# Antibody recognition of the copper chaperone CopZ

The target is the bacterial copper chaperone CopZ: MKKILYVEGMVCNNCVSHVTEALLEIDGVAGADVVLEPKTATVTLEKEIADEVLKAAVVEAGYDVTVVQNA

The starting antibody Fv, numbered sequentially along each chain, is: VH: QVQLKQSGAELVRPGASVKLSCKASGYNINLYDINWLKKRPGQGLEWIARISPGDGKTYYNENFKDKATLTAEKSSSNVYMQLSSLTSEDSAVYFCARTLAAGLTKGGGVPRVWGTGTTVTVSS VL: DIVMTQSQKFMSTSGGDRVSITCKTSQNVNNRVAWFQQKPGQSPKLLIYSASNRHTGVSDRFTGSGSGTEFIFTISYAQSEDLADYFCHQSYSTPFTFGAGTKLELK

The predicted pose of the binder on its target:
């Protein structure tokens, strides 16, 4: 199961690393593929995880999430 | 705006109990834990315990499990810490601080948002 | 309990100099170390998390480094507003623990 997060505020590779680390800290996130273009984080989920949990982790890292889509 | 507002200073006698409050606002309380910490002059902060206000689940530092009791009132977004059998060792500033809920992450959280602190003075 | 040791209780600055504070841990905490600043009468303020990541809004004069059991916090150009207590924190395992702090003072 995969979800795509659209992340505001990522401008460099350090931002990508911070968002990646934040998402991988969530229990049940098996993978996170974060890219600067088009500023997305694609997460691979081992179990059902609410969109607001994924958003909260990214917000705690210092970034904003505008959209969460099922992939 | 995310805020943790703590109750005012307490002057109490030895052997008494005191109940400190931490009112949370500006965020979804189900996603975060509230931690309580103790600060005495010349000493490092001590982590006392945390509570998940969403389900009321608590986790205590072993050194404080007989001293502190955490409760939450979800409807008012208040978290409370009761300190019992007060001694001069309990005179300190007590902070509440927010972390992501422990059940949502693989490790411990960093307290990024802090309350204003409550001074407790135990004197005879 | 994981002991967080800051060997220097006080450090002095003339202003404009580089200040470095070391935090040693009693066991491996990977990169789960944060650094906080606290001024008298105020709440702690998070500066650095995950050993080297600056928290949002924190000046790039503040840096962190290290992993495992030894961590360093550095102020590249110390200014008067940087006079405060600085302490490390581990979030690797409960109970979470803190260093006793290092007070940065004017020389």
């Amino acid at each position: 199961m995969k979800k795509i997060l659209y992340v505001e505020g990522m401008v460099c590779n350090n931002c990508v690393s911070h968002v990646t680390e934040a998402l991988l800290e969530i229990d049940g996130v098996a993978g996170a593929d974060v890219v600067l273009e088009p500023k997305t984080a694609t997460v691979t989920l081992e179990k059902e995880i609410a969109d607001e949990v994924l958003k909260a982790a990214v917000v705690e890292a210092g970034y904003d999430v505008t959209v969460v889509q099922n992939a | 705006q995310v805020q943790l507002k703590q109750s005012g200073a307490e002057l109490v006698r030895p052997g008494a109990s005191v109940k400190l409050s931490c009112k949370a606002s500006g965020y979804n309380i189900n996603l975060y834990d509230i931690n309580w910490l103790k600060k005495r002059p010349g000493q490092g902060l001590e982590w006392i315990a945390r509570i998940s206000p969403g389900d009321g689940k608590t986790y205590y530092n072993e050194n404080f499990k007989d001293k502190a009791t955490l409760t939450a009132e979800k409807s008012s977004s208040n978290v409370y810490m009761q300190l019992s059998s007060l001694t001069s060792e309990d005179s300190a500033v007590y902070f509440c601080a927010r972390t992501l809920a422990a059940g949502l992450t693989k490790g411990g959280g960093v307290p990024r948002v802090w309350g204003t602190g409550t001074t407790v003075t135990v004197s005879s | 309990d994981i002991v967080m040791t800051q060997s220097q209780k006080f450090m002095s600055t003339s202003g404009g100099d580089r200040v470095s504070i070391t935090c040693k841990t009693s066991q491996n905490v990977n990169n789960r170390v944060a650094w906080f600043q606290q001024k008298p009468g105020q709440s702690p303020k998070l500066l650095i998390y995950s050993a080297s990541n600056r928290h949002t809004g924190v000046s790039d004069r503040f840096t962190g480094s290290g992993s495992g059991t030894e961590f360093i916090f550095t102020i590249s150009y110390a200014q008067s507003e940087d006079l405060a207590d600085y302490f490390c924190h581990q979030s690797y395992s409960t109970p979470f623990t803190f260093g006793a702090g290092t007070k940065l003072e004017l020389k």

All structures and binding outcomes described here are predicted by computation, and none comes from an experiment.

## The first and third heavy-chain loops

The first mutant changes heavy leucine 31 to tryptophan, in CDR-H1. The starting design, which serves as the template, has no reliable placement on CopZ, so the leucine has no assignable partner. The result is a predicted loss. The mutant also lacks a settled position, leaving no contacts to explain the decline.

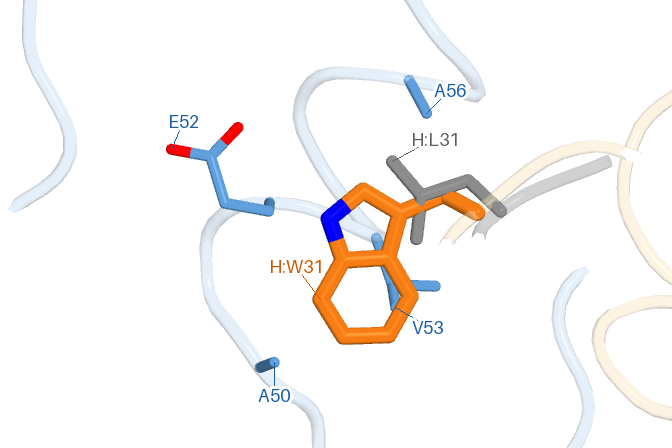
Heavy leucine 31 to tryptophan is shown near target Glu52, Val53 and Ala56, with the old side chain gray, the new one orange and the target residues blue. Dashes in these pictures mark polar contacts in a single prediction; a bond that most other predictions lack is treated as absent in the text.

The next mutant changes heavy tyrosine 32 to arginine in CDR-H1 and heavy leucine 100 to valine in CDR-H3. Neither old residue has a defined contact. This pair is less likely to bind, by the model. Its placement remains uncertain, and the effects of the two changes cannot be separated.

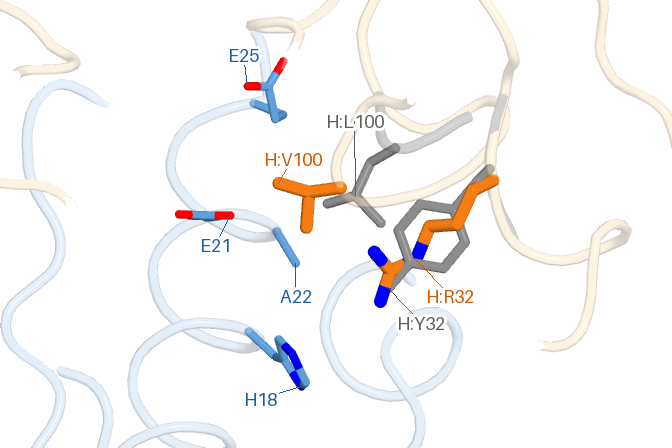
Heavy tyrosine 32 to arginine and leucine 100 to valine appear with target His18, Glu21, Ala22 and Glu25, the old binder laid onto the new pose.

Further along CDR-H3 comes heavy threonine 105 to isoleucine, again at a residue without an assignable partner. The change is predicted to boost binding, and this mutant becomes the template. The antibody now takes a defined position, with heavy Ile105 against target Glu25. Isoleucine keeps threonine's branched shape but is larger and entirely nonpolar, which plausibly suits the hydrocarbon stem of a glutamate.

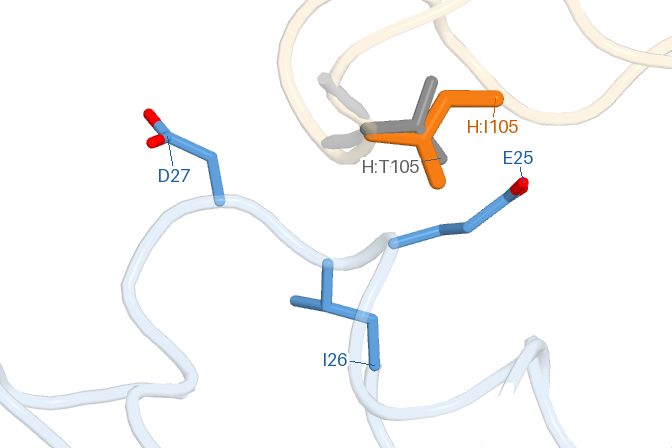
Heavy threonine 105 to isoleucine is shown beside target Glu25, Ile26 and Asp27.

Heavy glycine 107 to histidine replaces a residue of the same loop that has no lasting contact with CopZ. The mutant outperforms the template in silico and takes its place. Heavy His107 only grazes target Glu25, but neighbouring heavy Lys106 now rests on target Ile26 and hydrogen-bonds to the backbone of target Val29. The benefit may be indirect: glycine is unusually flexible, and replacing it could steady the loop.

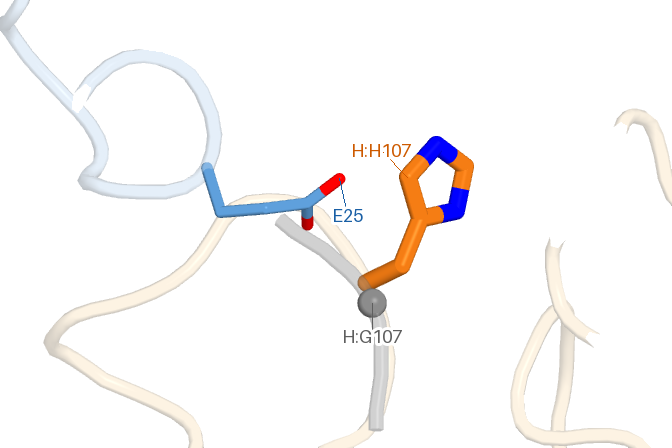
Heavy glycine 107 to histidine is shown with target Glu25.

## The light-chain loops and their heavy-chain neighbours

One mutant combines heavy tyrosine 32 to asparagine, heavy leucine 100 to lysine, heavy arginine 112 to tryptophan and light asparagine 53 to tyrosine. In the template, all three heavy residues lie against target Glu60. Heavy Leu100 also meets target Ala56, and heavy Arg112, in CDR-H3, makes a salt bridge with Glu60 and a hydrogen bond to its backbone. Light Asn53, in CDR-L2, rests on target His18 and hydrogen-bonds to it and to target Glu21.

A large predicted loss follows, and the antibody can no longer be placed reliably. Disturbing two polar patches at once is a likely cause, though no single change can be blamed.

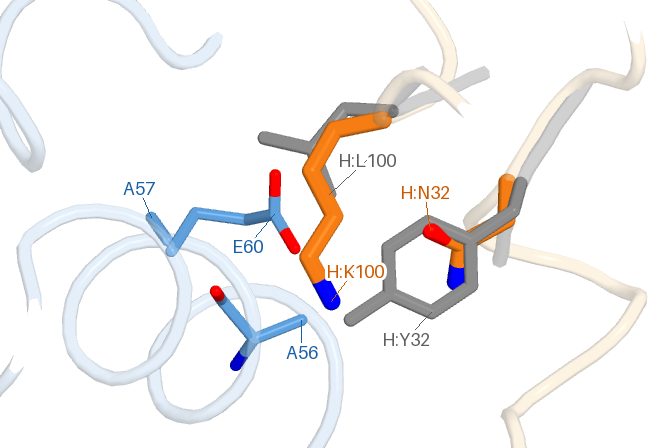
Heavy leucine 100 to lysine and tyrosine 32 to asparagine appear with target Ala56, Ala57 and Glu60, the mutant laid onto the template's pose.

Light histidine 55 to tyrosine alters a CDR-L2 residue with no consistent partner on the target. Predicted binding is about the same, so the template stays. The tyrosine brushes target Glu60, light Thr56 meets target Gly62, and heavy His107 gains a backbone hydrogen bond to target Glu25. These additions apparently contribute little overall.

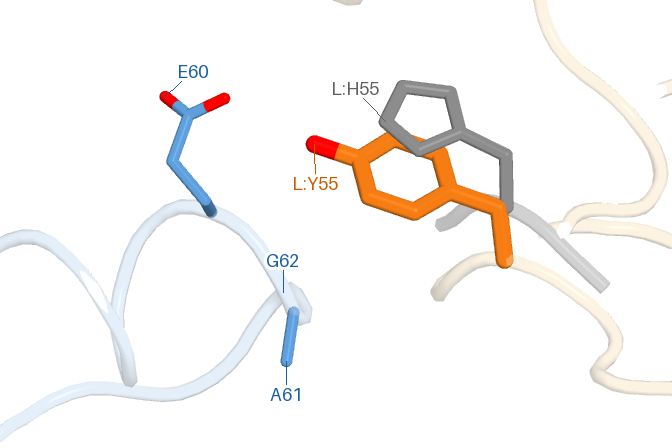
Light histidine 55 to tyrosine is shown near target Glu60, Ala61 and Gly62.

Heavy tyrosine 32 to phenylalanine is paired with light serine 50 to alanine, in CDR-L2. The tyrosine lies against target Glu60, while the serine just reaches target Glu21. Together they are predicted to diminish binding. Both replacements keep those contacts, and heavy Leu100 gains target Ala57, but heavy Lys106 loses its hydrogen bond to the target Val29 backbone. Each change removes a hydroxyl near a glutamate, which may be unfavourable on so polar a surface, although neither is tested alone.

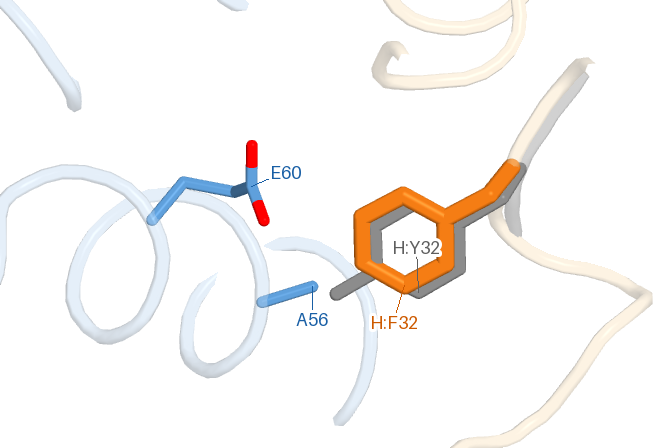
Heavy tyrosine 32 to phenylalanine is shown with target Ala56 and Glu60.

Another pair is heavy glycine 103 to serine, in CDR-H3, and light arginine 32 to lysine, in CDR-L1. The glycine has no stable target contact, and the arginine forms a salt bridge with target Glu25. This mutant is more likely to bind, by the model, and both changes enter the template. Light Lys32 keeps the salt bridge and heavy Ser103 acquires no partner, so the contacts do not explain the gain. A less flexible loop or a better-fitting positive side chain could be responsible.

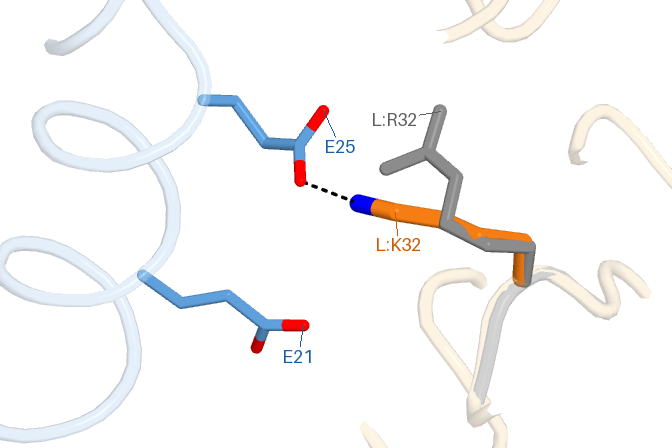
Light arginine 32 to lysine is shown beside target Glu21 and Glu25.

## Target Glu60 and the surrounding surface

Heavy arginine 98 to phenylalanine changes a residue at the base of CDR-H3 that forms a salt bridge with target Glu60. In silico, the mutant underperforms by a wide margin. The phenylalanine finds no lasting partner, and heavy Tyr32 also loses touch with Glu60. Heavy Leu31 gains target Val53, and heavy His107 engages target Glu25 more closely, without making up the difference. Because this change stands alone, it suggests that the charge pair is an important anchor.

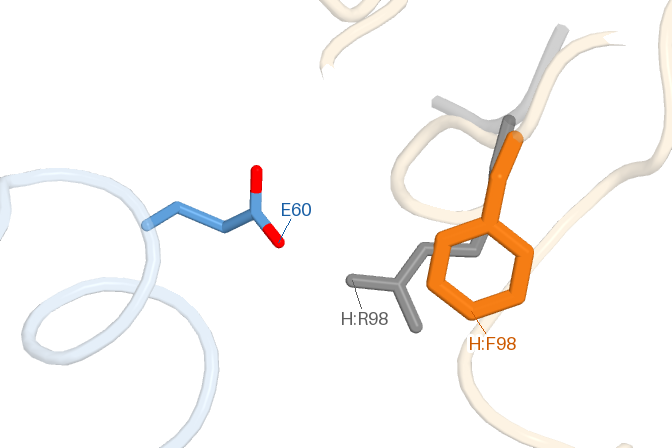
Heavy arginine 98 to phenylalanine is shown with target Glu60.

Light histidine 55 to tyrosine returns on the updated template, where the histidine still has no regular contact. Once more, predicted binding is essentially unchanged, and the template is retained. The ring skims target Glu60, Ala61 and Gly62, and light Thr56 settles against Gly62. Such glancing contact probably buries too little surface to matter by itself.

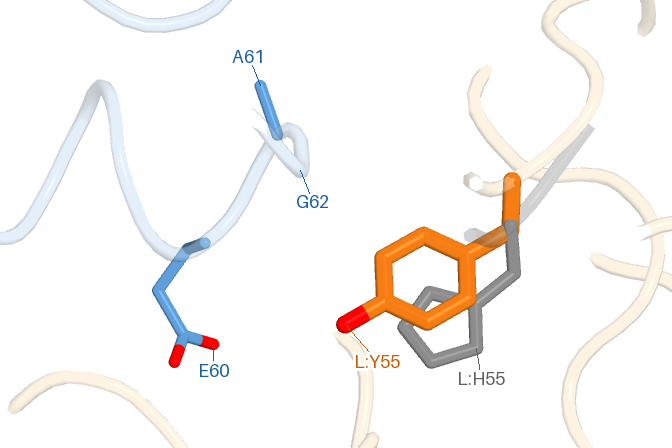
Light histidine 55 to tyrosine appears alongside target Glu60, Ala61 and Gly62.

Heavy asparagine 30 to threonine affects a CDR-H1 residue that does not steadily engage CopZ. The model finds no clear gain or loss, and the change is not kept. The threonine is equally unengaged, as expected for a position outside the interface.

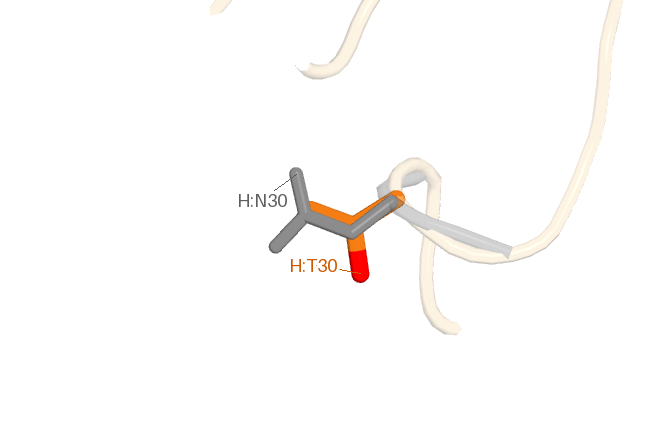
Heavy asparagine 30 to threonine is shown with no target residue close enough to draw.

The next mutant carries heavy leucine 100 to methionine, heavy leucine 104 to isoleucine, heavy arginine 112 to tyrosine and light asparagine 53 to tryptophan. Heavy Leu100 touches target Ala56 and Glu60, while heavy Leu104 touches target Val53 and shares a backbone hydrogen bond with target Asp27. Heavy Arg112 holds target Glu60, and light Asn53 bonds to target His18 and Glu21. The combination brings a predicted loss.

Heavy Met100 lies on target Ala57 and Glu60, and heavy Ile104 preserves the leucine's contacts. Light Trp53 spreads over target Asn14, Ser17 and His18 and keeps the Glu21 bond, while light Tyr49 takes over the bond to His18. Heavy Tyr112 touches and hydrogen-bonds to target Glu60 but cannot form a salt bridge. The missing charge may outweigh the added packing, although the other changes could also contribute.

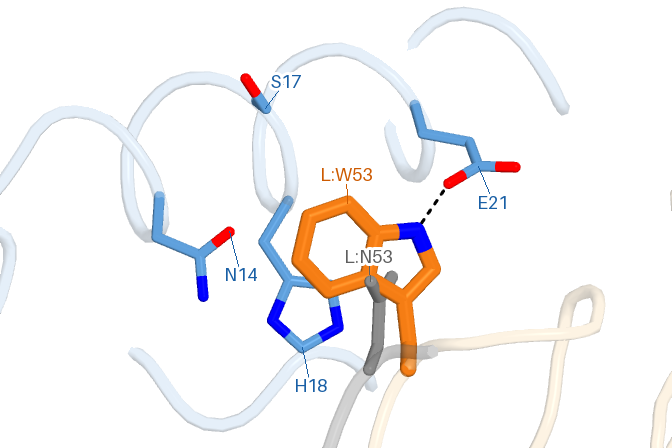
Light asparagine 53 to tryptophan is shown with target Asn14, Ser17, His18 and Glu21.

## The antibody loops along the acidic face

Heavy leucine 31 to isoleucine reshapes a side chain that now rests against target Glu52. The mutant performs about level with the template in silico and is not carried forward. Isoleucine keeps the contact, and heavy Asn28 also reaches Glu52. Either branching pattern seems acceptable here.

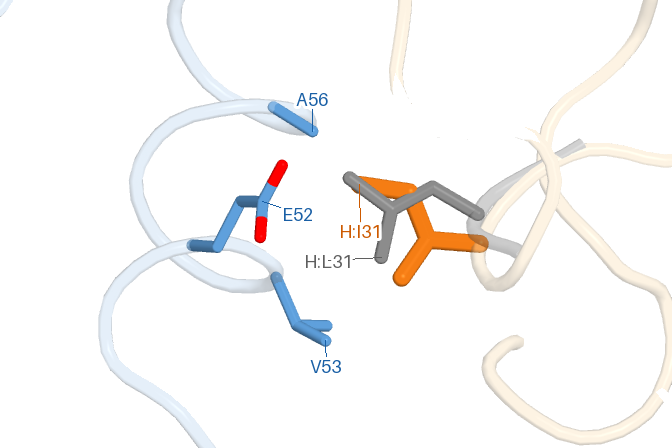
Heavy leucine 31 to isoleucine is shown near target Glu52, Val53 and Ala56.

Heavy arginine 112 to lysine replaces a residue that engages target Glu60 through packing, a salt bridge and a hydrogen bond to the backbone. Predicted binding holds steady, and the template keeps its arginine. Lysine reproduces all these interactions, suggesting that a positive charge on a long, flexible side chain is sufficient.

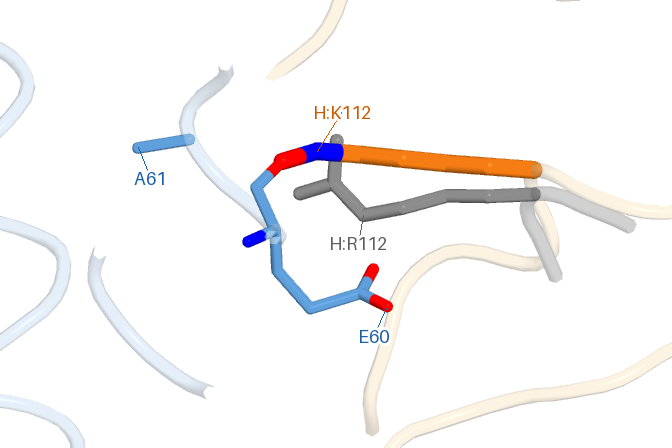
Heavy arginine 112 to lysine is shown beside target Glu60 and Ala61.

Heavy lysine 106 to methionine alters the middle of CDR-H3. The lysine lies along target Glu25, Ile26 and Asp27, hydrogen-bonds to the backbones of target Leu24 and Val29, and pairs its own backbone with that of Glu25. By the model, this mutant is far less likely to bind. Only the packing and backbone bond with Glu25 survive. Methionine has a similar reach but no ammonium group to donate hydrogen bonds to backbone carbonyls, which probably accounts for the loss.

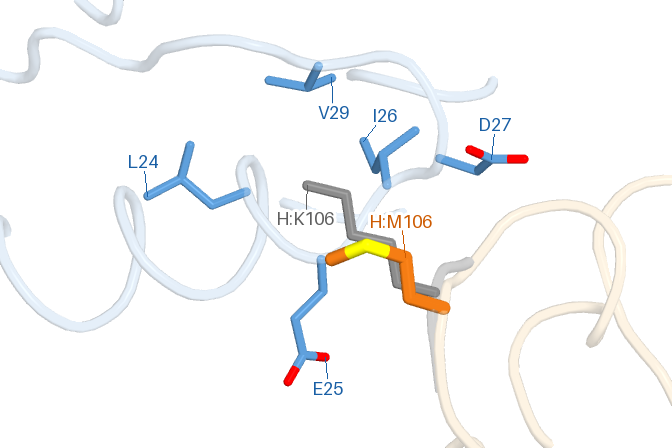
Heavy lysine 106 to methionine is shown with target Leu24, Glu25, Ile26, Asp27 and Val29.

A further mutant joins heavy leucine 31 to proline, heavy tyrosine 32 to leucine, heavy isoleucine 105 to leucine and light tyrosine 49 to methionine. The old heavy residues touch target Glu52, Glu60 and Glu25, respectively, and light Tyr49, a framework residue, hydrogen-bonds to the target Ala61 backbone. The set is predicted to diminish binding sharply.

Heavy Pro31 shifts to target Ala56, both new leucines keep their predecessors' partners, and heavy Leu100 gains target Ala57. Light Met49, however, has no stable contact, and light Asn53 loses its hydrogen bond to target His18. The lost polar bonds, or proline's constraint on CDR-H1, could explain the result.

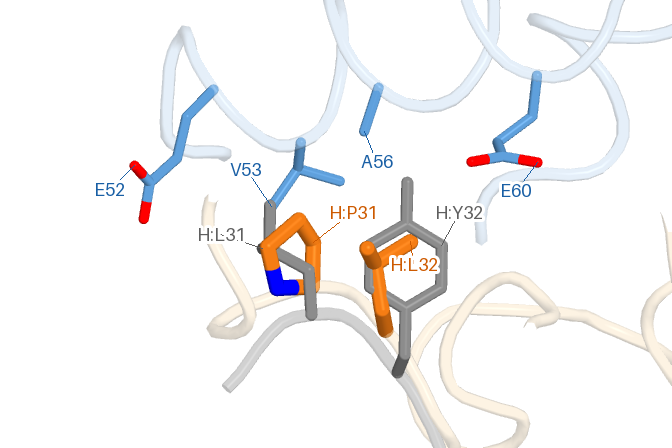
Heavy leucine 31 to proline and tyrosine 32 to leucine appear with target Glu52, Val53, Ala56 and Glu60.

Another mutant combines heavy leucine 31 to isoleucine, heavy valine 110 to isoleucine, heavy proline 111 to phenylalanine and light histidine 55 to tyrosine. Heavy Leu31 rests on target Glu52 and heavy Val110 grazes target Glu60, while the other two have no consistent partner. The outcome is a predicted gain, and this mutant becomes the template.

Heavy Ile31 stays on target Glu52, joined by heavy Asn28. Heavy Ile110 sits more fully against target Glu60, light Tyr55 meets target Gly62, and heavy Phe111 has no steady contact. Heavy Leu100 gains target Ala57, and heavy His107 adds a backbone hydrogen bond to target Glu25. Meanwhile, heavy Lys106 gives up target Ile26 and Val29, and heavy Arg112 loses its bond to the Glu60 backbone, so those particular contacts appear dispensable. The changes at heavy 31 and light 55 are each neutral alone, which points to the two CDR-H3 changes or to a cooperative effect.

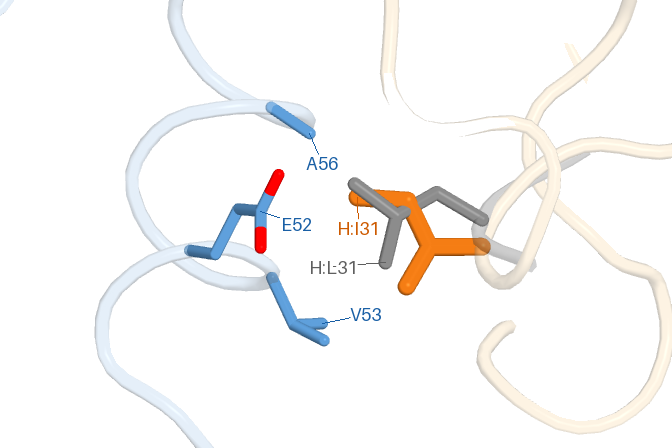
Heavy leucine 31 to isoleucine appears beside target Glu52, Val53 and Ala56.

## The whole interface

This last mutant is the best design overall, with a confidently modelled interface and a large predicted gain over the start. It carries heavy Ile31, Ser103, Ile105, His107, Ile110 and Phe111, together with light Lys32 and Tyr55.

Its sequence is: VH: QVQLKQSGAELVRPGASVKLSCKASGYNINIYDINWLKKRPGQGLEWIARISPGDGKTYYNENFKDKATLTAEKSSSNVYMQLSSLTSEDSAVYFCARTLAASLIKHGGIFRVWGTGTTVTVSS VL: DIVMTQSQKFMSTSGGDRVSITCKTSQNVNNKVAWFQQKPGQSPKLLIYSASNRYTGVSDRFTGSGSGTEFIFTISYAQSEDLADYFCHQSYSTPFTFGAGTKLELK

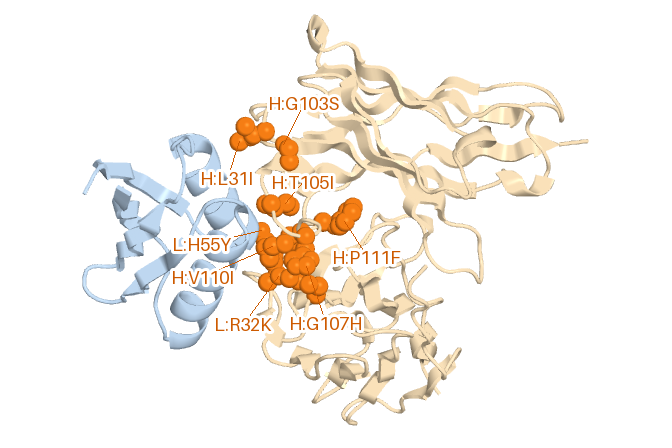
The final complex shows CopZ in pale blue and the antibody in pale orange, with side chains that differ from the start as orange spheres.

The predictions favour well-placed positive charges against this acidic surface. Target Glu60 pairs with heavy Arg98 and with either arginine or lysine at heavy 112, while target Glu25 pairs with light Lys32. Heavy Lys106 donates a hydrogen bond to the target Leu24 backbone, and the CDR-H3 backbone bonds to target Glu25 and Asp27.

Around these anchors, the model favours medium-sized nonpolar side chains: heavy Ile105 on target Glu25, heavy Leu104 on target Val53, heavy Leu100 on target Ala57, heavy Ile110 on target Glu60, and leucine or isoleucine at heavy 31 on target Glu52. Polar groups complete the surface. Heavy Tyr32 lies on target Glu60, heavy Asn28 bonds to target Glu52, light Asn53 to target His18 and Glu21, and light Tyr49 and Thr56 to the backbones of target Ala61 and Gly62.

The predictions argue most clearly against nonpolar replacements for heavy Arg98 or Lys106. They also discourage removing the charge at heavy 112 or replacing heavy Tyr32, heavy Leu100, light Tyr49 or light Asn53, although that evidence comes only from combined changes. On this face of CopZ, the model favours added packing that leaves the salt bridges intact.